The target was N-alpha-acetyltransferase 40 from Gammaproteobacteria.

Target sequence: MSFIPSNDFETSLNISEQLMLGYYQENDLEWKRQKRYELLATIEHFHITREGAVAGFFAYAFRERHLYLYDLQILPEYQSQGLGSSIMRHLMTVAESTPLKTIKLCVFKSNTAAYNFYMRLGFEFYEELNVVYRLIYRKA

Starting nanobody (VHH), numbered sequentially rather than by an antibody scheme: QLQLVESGGGLVQAGGSMRLSCAASGSTGYAFWGWHRQAPGKQRELVAAITVKTTAYDDSVKGRFTISRDNTKNTVYLQMNSLKVEDTAVYYCARLEVSPSGKKYWGQGTQVTVSS

A model of the two together, with the target as the first chain:
């Protein structure tokens, strides 16, 4: 498995739409594909590949004094194989280059699997909004 | 297998300039680079970093230091201008592989001494 910097944002948006559109719809939120495309073009964006096939992607940026994870998606056929943990371990190392050595993200309240995934990795809840939890990882 | 070799350090007068280089031998996979420094009795601190779309600097060096890379030579540089006595430190390059193993490599360090 490899992390490949990519300018193919359309493949990433297809994956994100496949896995996340349902959460947006159930929370009465608009899926703004063009705005997401523009975001991906300005931030760190990597495809996750296995034997030449795209298995997922992740995208993040350095915001103020922390790393902000905007999206992390793994296609269903590649899930539960430790890929998400490998990506997050890499990002924890990248976050050591931030002043606060922290990672922040949002997760839908209804996305219990993702919430539990991040909590197992040592993320902590720090703020609740209408439809999301905001989570933070701090390097000890 | 991967080794990082820093060069370019030494003694310089305050107000002067110096350029550090760090070359990796071995693997040429994609990576992020950083420069760190450690003054006597202090903890090692990040000075500058370079990723795909971002360069970042500690506030104490913004406007004076510039990080750059040459991927064909697998090398990172730190151009240091308007040097101050407080810039005196051992400077270390760091290379983070962008991969599932996520290995981070450190150079052995190079001394930079700024005299008044």
């Amino acid at each position: 498995m490899s992390f490949i910097p990519s300018n193919d944002f359309e493949t990433s948006l297809n994956i994100s739409e496949q896995l996340m559109l349902g959460y947006y719809q159930e929370n009465d939120l608009e899926w703004k594909r063009q705005k997401r495309y523009e975001l991906l073009a300005t931030i760190e964006h990597f495809h996750i590949t296995r034997e030449g096939a795209v298995a997922g992607f992740f995208a993040y940026a350095f915001r103020e004094r922390h790393l902000y994870l905007y999206d992390l998606q793994i296609l269903p056929e590649y899930q539960s194989q430790g890929l998400g943990s490998s990506i997050m371990r890499h990002l924890m190392t990248v976050a050591e280059s931030t002043p606060l050595k922290t990672i922040k993200l949002c997760v839908f309240k209804s996305n219990t699997a993702a919430y539990n995934f991040y909590m197992r990795l040592g993320f902590e809840f720090y703020e609740e909004l209408n439809v999301v939890y905001r989570l933070i990882y701090r390097k000890a | 297998q991967l080794q990082l070799v820093e060069s370019g350090g030494g003694l310089v007068q305050a107000g002067g300039s110096m350029r550090l280089s760090c070359a990796a031998s071995g693997s040429t996979g994609y990576a992020f680079w950083g420069w760190h420094r450690q003054a006597p009795g202090k903890q090692r601190e990040l000075v500058a970093a370079i990723t795909v779309k971002t360069t970042a600097y500690d506030d104490s060096v913004k406007g004076r230091f510039t990080i750059s890379r040459d991927n064909t030579k697998n090398t990172v540089y730190l151009q240091m201008n308007s040097l101050k006595v407080e810039d005196t430190a051992v400077y270390y390059c760091a290379r983070l592989e962008v991969s599932p193993s996520g290995k981070k490599y450190w150079g052995q360090g190079t001394q930079v001494t700024v005299s008044s």

All structures and binding effects here are model predictions, and experiments might show something different.

With K53N/S99T, interaction with the target was predicted to be strongly disfavoured relative to the starting design, which remained the parent. K53, in the binder's CDR2, had hydrogen-bonded to the backbone of target L40, A41 and I43 while lying against T42 and I43, whereas S99 in CDR3 only grazed target F3 and H90. The variant could not be placed reliably on the target. Asparagine may have been too short to reach the helix end as lysine did, but the two mutations were not separated.

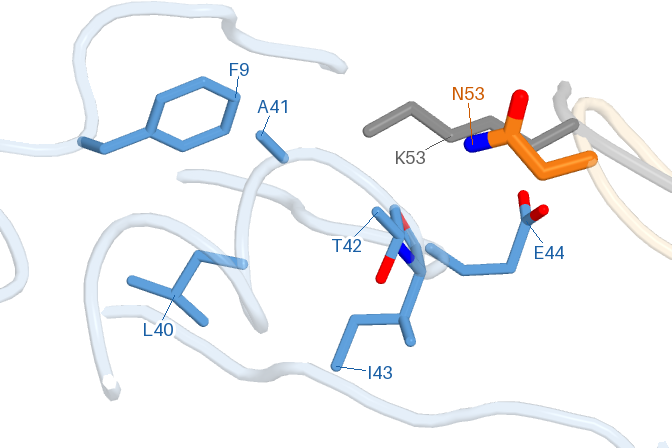
K53N is shown near target L40 to E44, with the old side chain in gray, the new one in orange and target residues in blue. Here and below, any dashes link polar atoms that lie close in one sampled model; some don't hold up in repeat predictions, and the text doesn't count them.

For K53R, expected binding was on par with the parent's, and lysine stayed. Arginine kept the hydrogen bonds to the backbone of target A41 and I43, the packing against T42 and I43 and the main-chain bond to E44, and exchanged the bond to L40 for one to N7. Either long, positively charged donor seemed to suit this site, plausibly because helix ends of this kind expose backbone carbonyls.

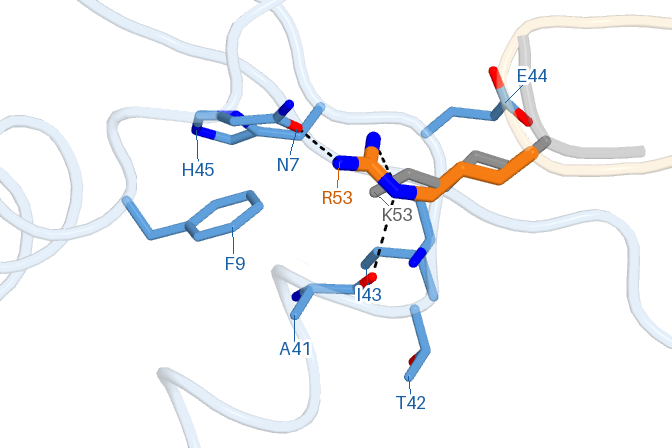
K53R is shown with target N7 and A41 to E44.

The modelled interface of F32V was far better than the parent's, and this variant became the new parent. In CDR1, the phenylalanine had rested against target F46, Y60 and V94; the valine met F62 instead, and the nanobody shifted on the target. Framework L46 gained target T98 and P99, and binder A49 gained target F62, while contacts such as that of binder L96 with target H90 were given up. My reading is that the ring, despite its hydrophobic contacts, had been too bulky to let the surrounding surface settle.

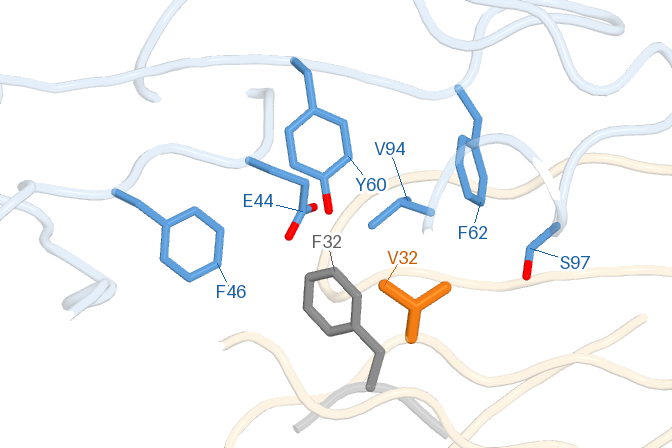
F32V is shown among target F46, Y60, F62 and V94.

Under V32K/V52Y, the predicted interaction was heavily disfavoured, and the pair was dropped. In the parent, V32 touched target F62, and V52 in CDR2 bonded through its backbone to target E44. No dependable pose emerged for the variant. A charge beside a hydrophobic patch and a large ring beside a main-chain pairing could each have been disruptive.

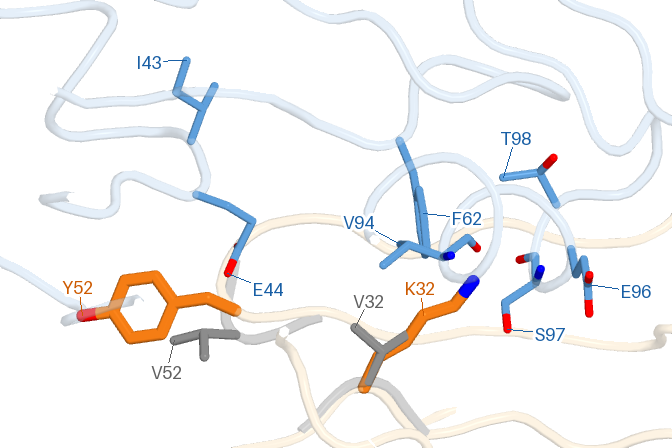
V32K/V52Y is laid onto the parent's pose, near target I43, E44, F62 and V94.

For I50Y/P100I, binding was expected to be much weaker than the parent's. Position 50 in CDR2 only brushed target F62 with either side chain, and isoleucine at CDR3 position 100 lay against target M1 and F3, just as proline had. Binder K53 even added packing against target E44. These contacts did not account for so large a loss.

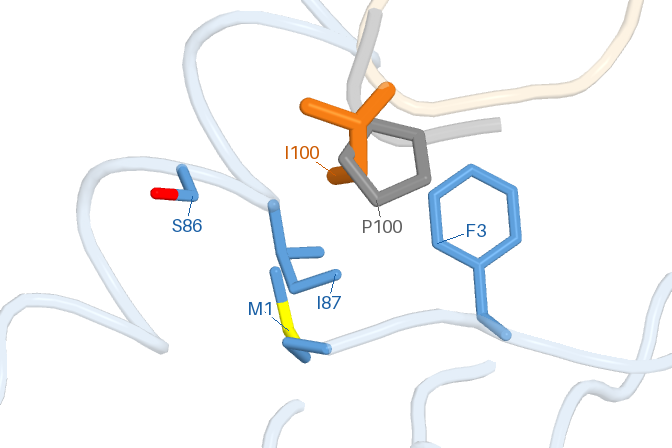
P100I, from the I50Y/P100I variant, is shown with target M1, F3, S86 and I87.

The computed interface of Y30M/P100I was worse than the parent's. Methionine in CDR1 kept the tyrosine's contact with target P5, and binder I100 reached target S86 as well as M1 and F3, but nearby binder V98 came away from target H90. P100I had now appeared in two rejected variants, which cast suspicion on the branched side chain, although it was never tested alone.

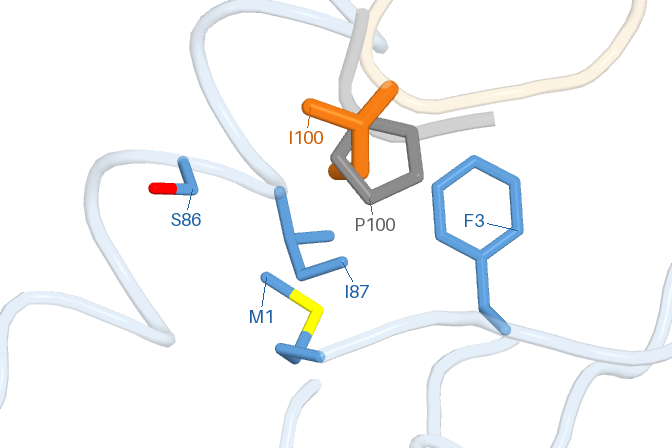
P100I, from the Y30M/P100I variant, is shown beside target M1, F3, S86 and I87.

With G102S, interaction with the target was predicted to be favoured, and the mutation joined F32V in the parent. The CDR3 glycine had made no consistent contact, whereas serine hydrogen-bonded to target H90 and packed against T93. Those residues sit one turn apart on a helix, and a small hydroxyl-bearing side chain apparently sufficed to engage both without disturbing other contacts.

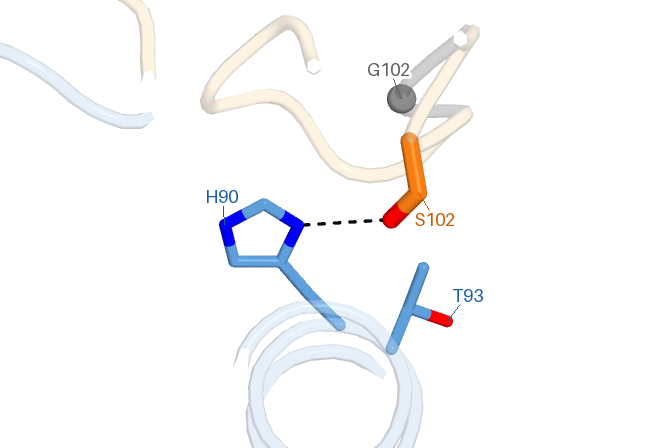
G102S is shown next to target H90 and T93.

For T54I, expected binding fell far below the parent's. This CDR2 threonine had packed against target A61 and F62 and hydrogen-bonded to the F62 backbone. Isoleucine kept the packing and added target E44, but had no hydroxyl to make the bond. Contacts also shifted elsewhere, with binder V52 gaining target P5 and F46 and binder S102 losing target T93. The extra nonpolar contact probably could not pay for the missing hydrogen bond.

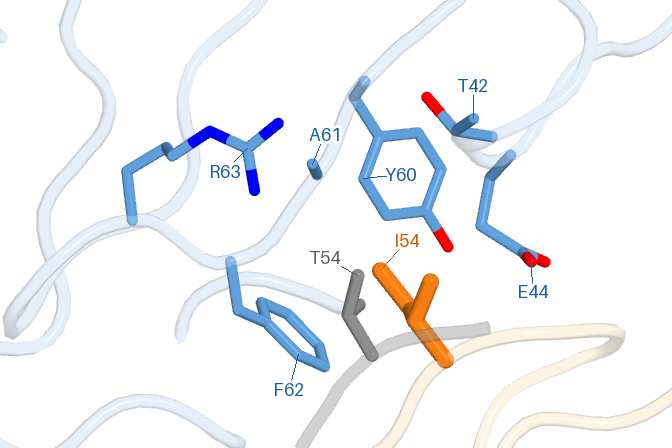
T54I is shown with target E44, A61 and F62.

The interface predicted for Y30P/T51G was better than the parent's, and both mutations were carried forward. Proline kept the contact with target P5 but gave up the tyrosine's packing against F46 and its hydrogen bond to E44. Glycine in CDR2 likewise lost the threonine's bond to target E44, and only skimmed E44 and F62. Among other adjustments, binder T54 gained a main-chain bond to target E44, and binder A49 moved from target S97 to T98. A stiffer CDR1 or a more pliable CDR2 may have helped the loops seat, but neither mutation could be credited alone.

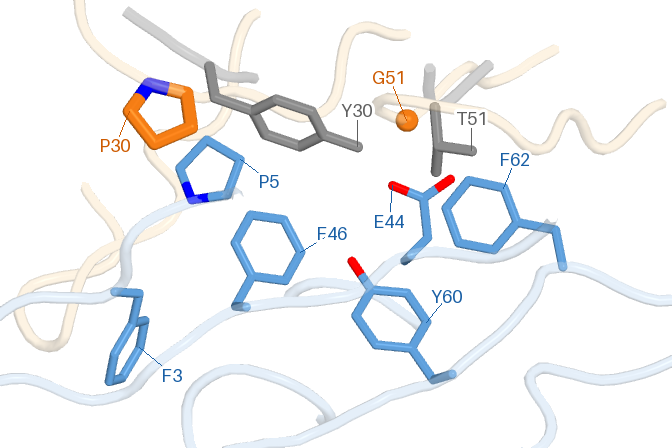
Y30P/T51G is shown with target P5, E44, F46 and F62.

Under A49E/T54A, the modelled interaction was strongly disfavoured, so the parent stood. Glutamate in CDR2 traded the alanine's contact with target T98 for packing against F62 and S97 and a hydrogen bond to S97. Alanine at 54 kept the main-chain bond to target E44, but lost the side-chain bonds to E44 and the F62 backbone, along with the packing against A61 and F62. Binder V32 also lost target F62 and V94. As with T54I, removing the hydroxyl accompanied a large loss, though here the glutamate may have shared the blame.

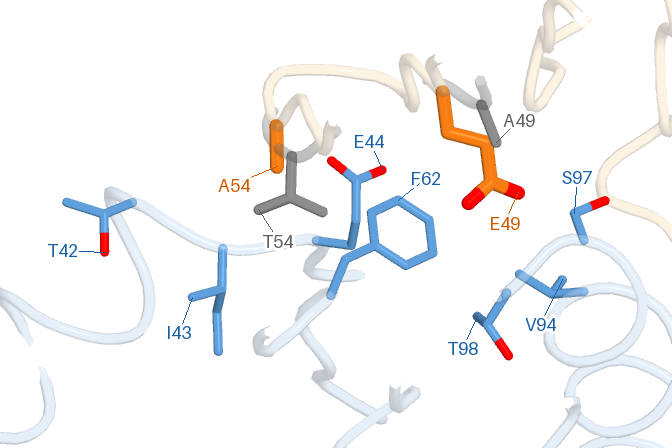
A49E/T54A is shown with target E44, F62, S97 and T98.

For S99Y, binding was expected to be weaker than the parent's. In this parent, S99 bonded through its backbone to target H90. Tyrosine lost that bond and lay against target S2, while binder P100 left target M1 and F3 and binder S102 left T93. The ring seemed to gain its contact at the cost of displacing CDR3.

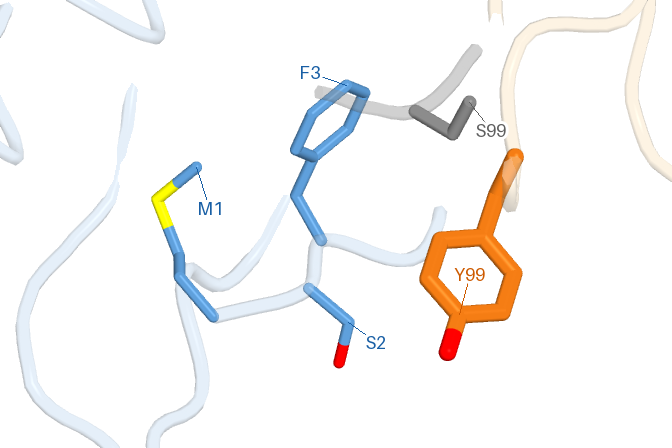
S99Y is shown near target M1, S2 and F3.

The modelled interface of E97Y/S102H ranked below the parent's. CDR3 position 97 made only glancing contact with target H90, as either glutamate or tyrosine. Histidine at 102 packed against target H90 and T93 but lacked the serine's hydrogen bond to H90. Losing that bond would fit the earlier gain from G102S, although an effect of E97Y could not be excluded.

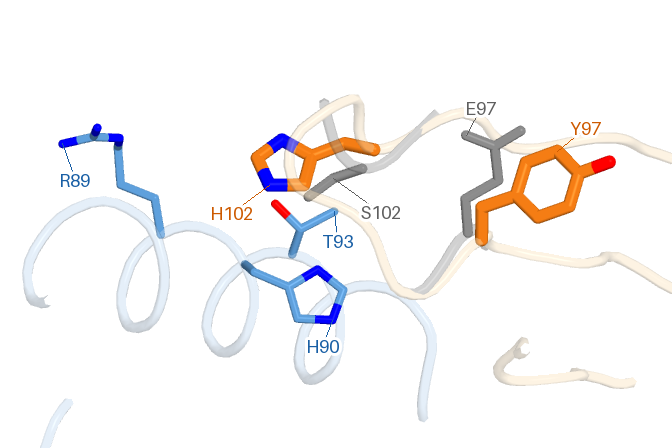
E97Y/S102H is shown with target R89, H90 and T93.

With S99F, the interaction was predicted to be disfavoured. Phenylalanine settled against target M1 and S2, and the main-chain bond to H90 disappeared. Binder P100 again lost target M1 and F3, and binder V98 lost F46. Since both aromatic residues behaved alike, ring bulk was a likelier cause than the tyrosine hydroxyl.

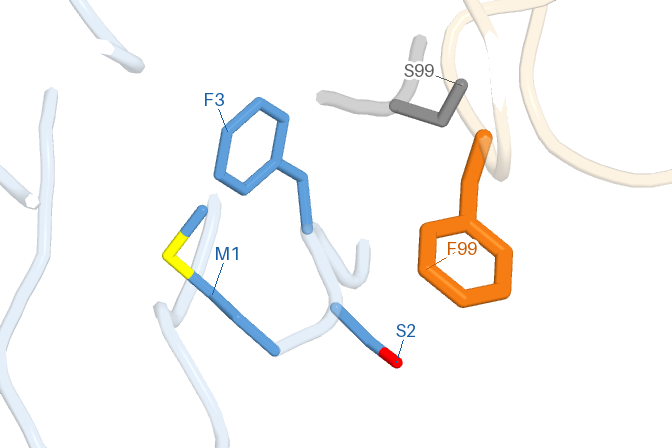
S99F is shown beside target M1, S2 and F3.

For A56F/P100Y, computed binding was much weaker than the parent's. A56 in CDR2 had fitted against target F62 and L100; phenylalanine kept F62 but met P99 instead of L100. In CDR3, tyrosine kept target M1 and exchanged F3 for S86. Binder V32 lost target F62 and binder A49 lost T98, suggesting that added bulk had pried neighbouring contacts apart, though either ring could have been responsible.

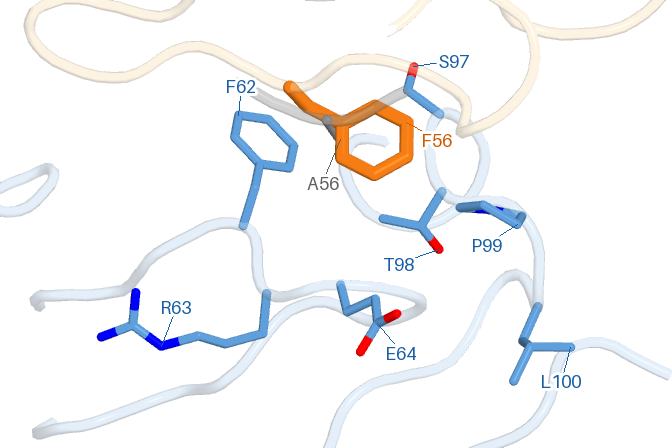
A56F is shown with target F62, P99 and L100.

The predicted interface of P100M was about equal to the parent's, and proline was retained. Methionine held on to target F3, released M1 and reached L83 and S86. Proline therefore did not appear essential, and the losses in the paired variants with isoleucine or tyrosine here may have reflected side-chain shape or the accompanying mutations.

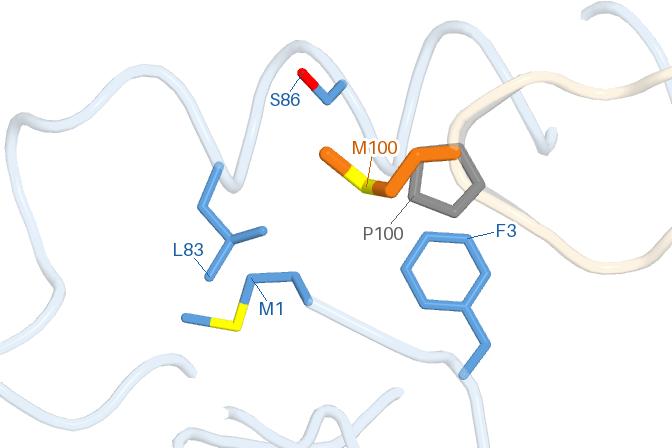
P100M is shown among target M1, F3, L83 and S86.

Under K104L, the modelled interaction was essentially unaffected, and the parent was kept. The CDR3 lysine had hydrogen-bonded to target S97, whereas leucine made no lasting contact. That bond was apparently worth little, perhaps because a flexible lysine can be satisfied about as well by water.

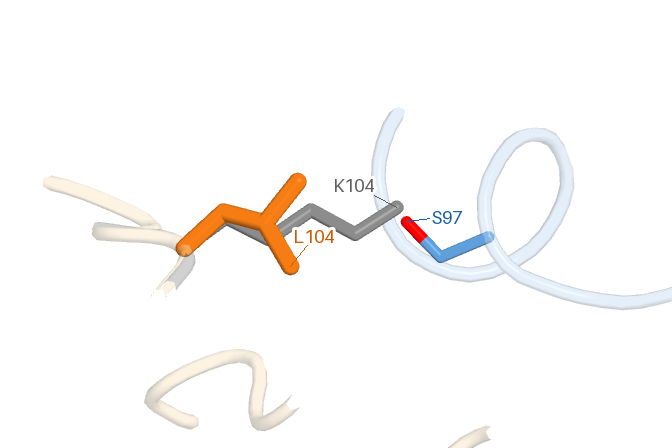
K104L is shown with target S97.

For L96E, expected binding was far weaker than the parent's. The CDR3 leucine had covered target T93 and V94. Glutamate still touched T93 and hydrogen-bonded to it but lost V94, and farther away binder A56 and D58 lost target L100 and P99, respectively. One new hydrogen bond probably could not offset the cost of putting a carboxylate against a largely nonpolar patch.

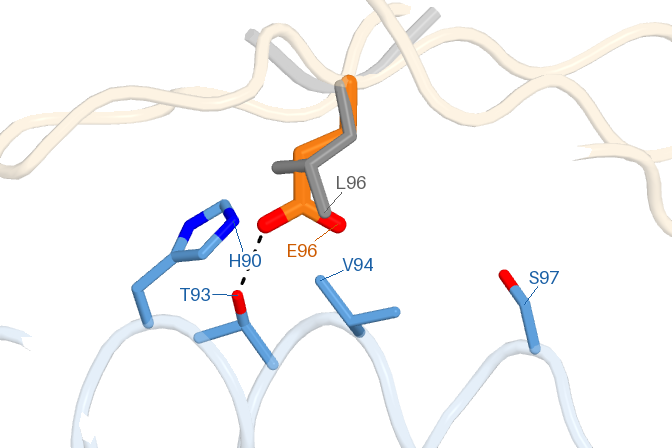
L96E is shown with target H90, T93, V94 and S97.

The best design overall was Y30P/F32V/T51G/G102S, which had a confidently predicted interface and ranked far above the start.

Its sequence: QLQLVESGGGLVQAGGSMRLSCAASGSTGPAVWGWHRQAPGKQRELVAAIGVKTTAYDDSVKGRFTISRDNTKNTVYLQMNSLKVEDTAVYYCARLEVSPSSKKYWGQGTQVTVSS

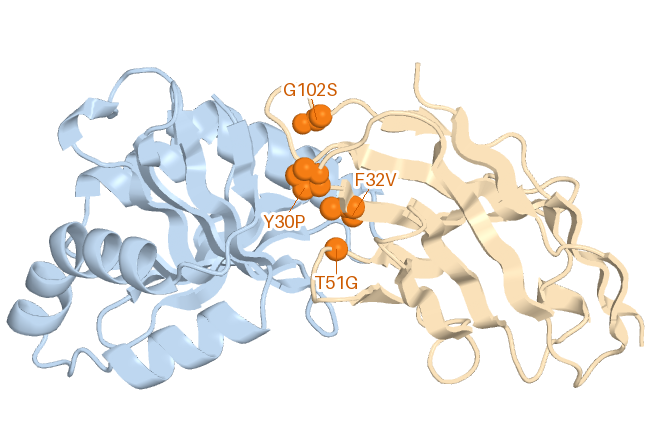
The whole final complex is shown with the target in pale blue, the binder in pale orange and the side chains that differ from the start as orange spheres.

Taken together, the predictions favoured a binder whose CDR2 made polar contacts with target A41 to E44 and the backbone of F62. That called for a long, positive donor at binder position 53, where lysine and arginine served equally, and for threonine at 54, apparently for its hydroxyl. The nonpolar surface around target F62 and V94 was best met by aliphatic residues, with valine much preferred to phenylalanine at binder position 32 and leucine to glutamate at 96. Binder L46, A49, A56 and D58 extended the contact over target S97 to L100, and binder P30 and G51 were favoured as a pair.

In CDR3, the predictions favoured serines at 99 and 102, both bonded to target H90, with binder V98 and P100 lying against target F3. Binder position 100 tolerated methionine, and the lysine at 104 was dispensable. The changes to avoid in the binder were aromatic bulk at 32 or 99, a negative charge at 96 and loss of the hydroxyl at 54. Shortening 53, charging 32 or 49, and placing rings at 50, 52, 56, 100 or 102 also looked risky, though that evidence came only from paired mutations.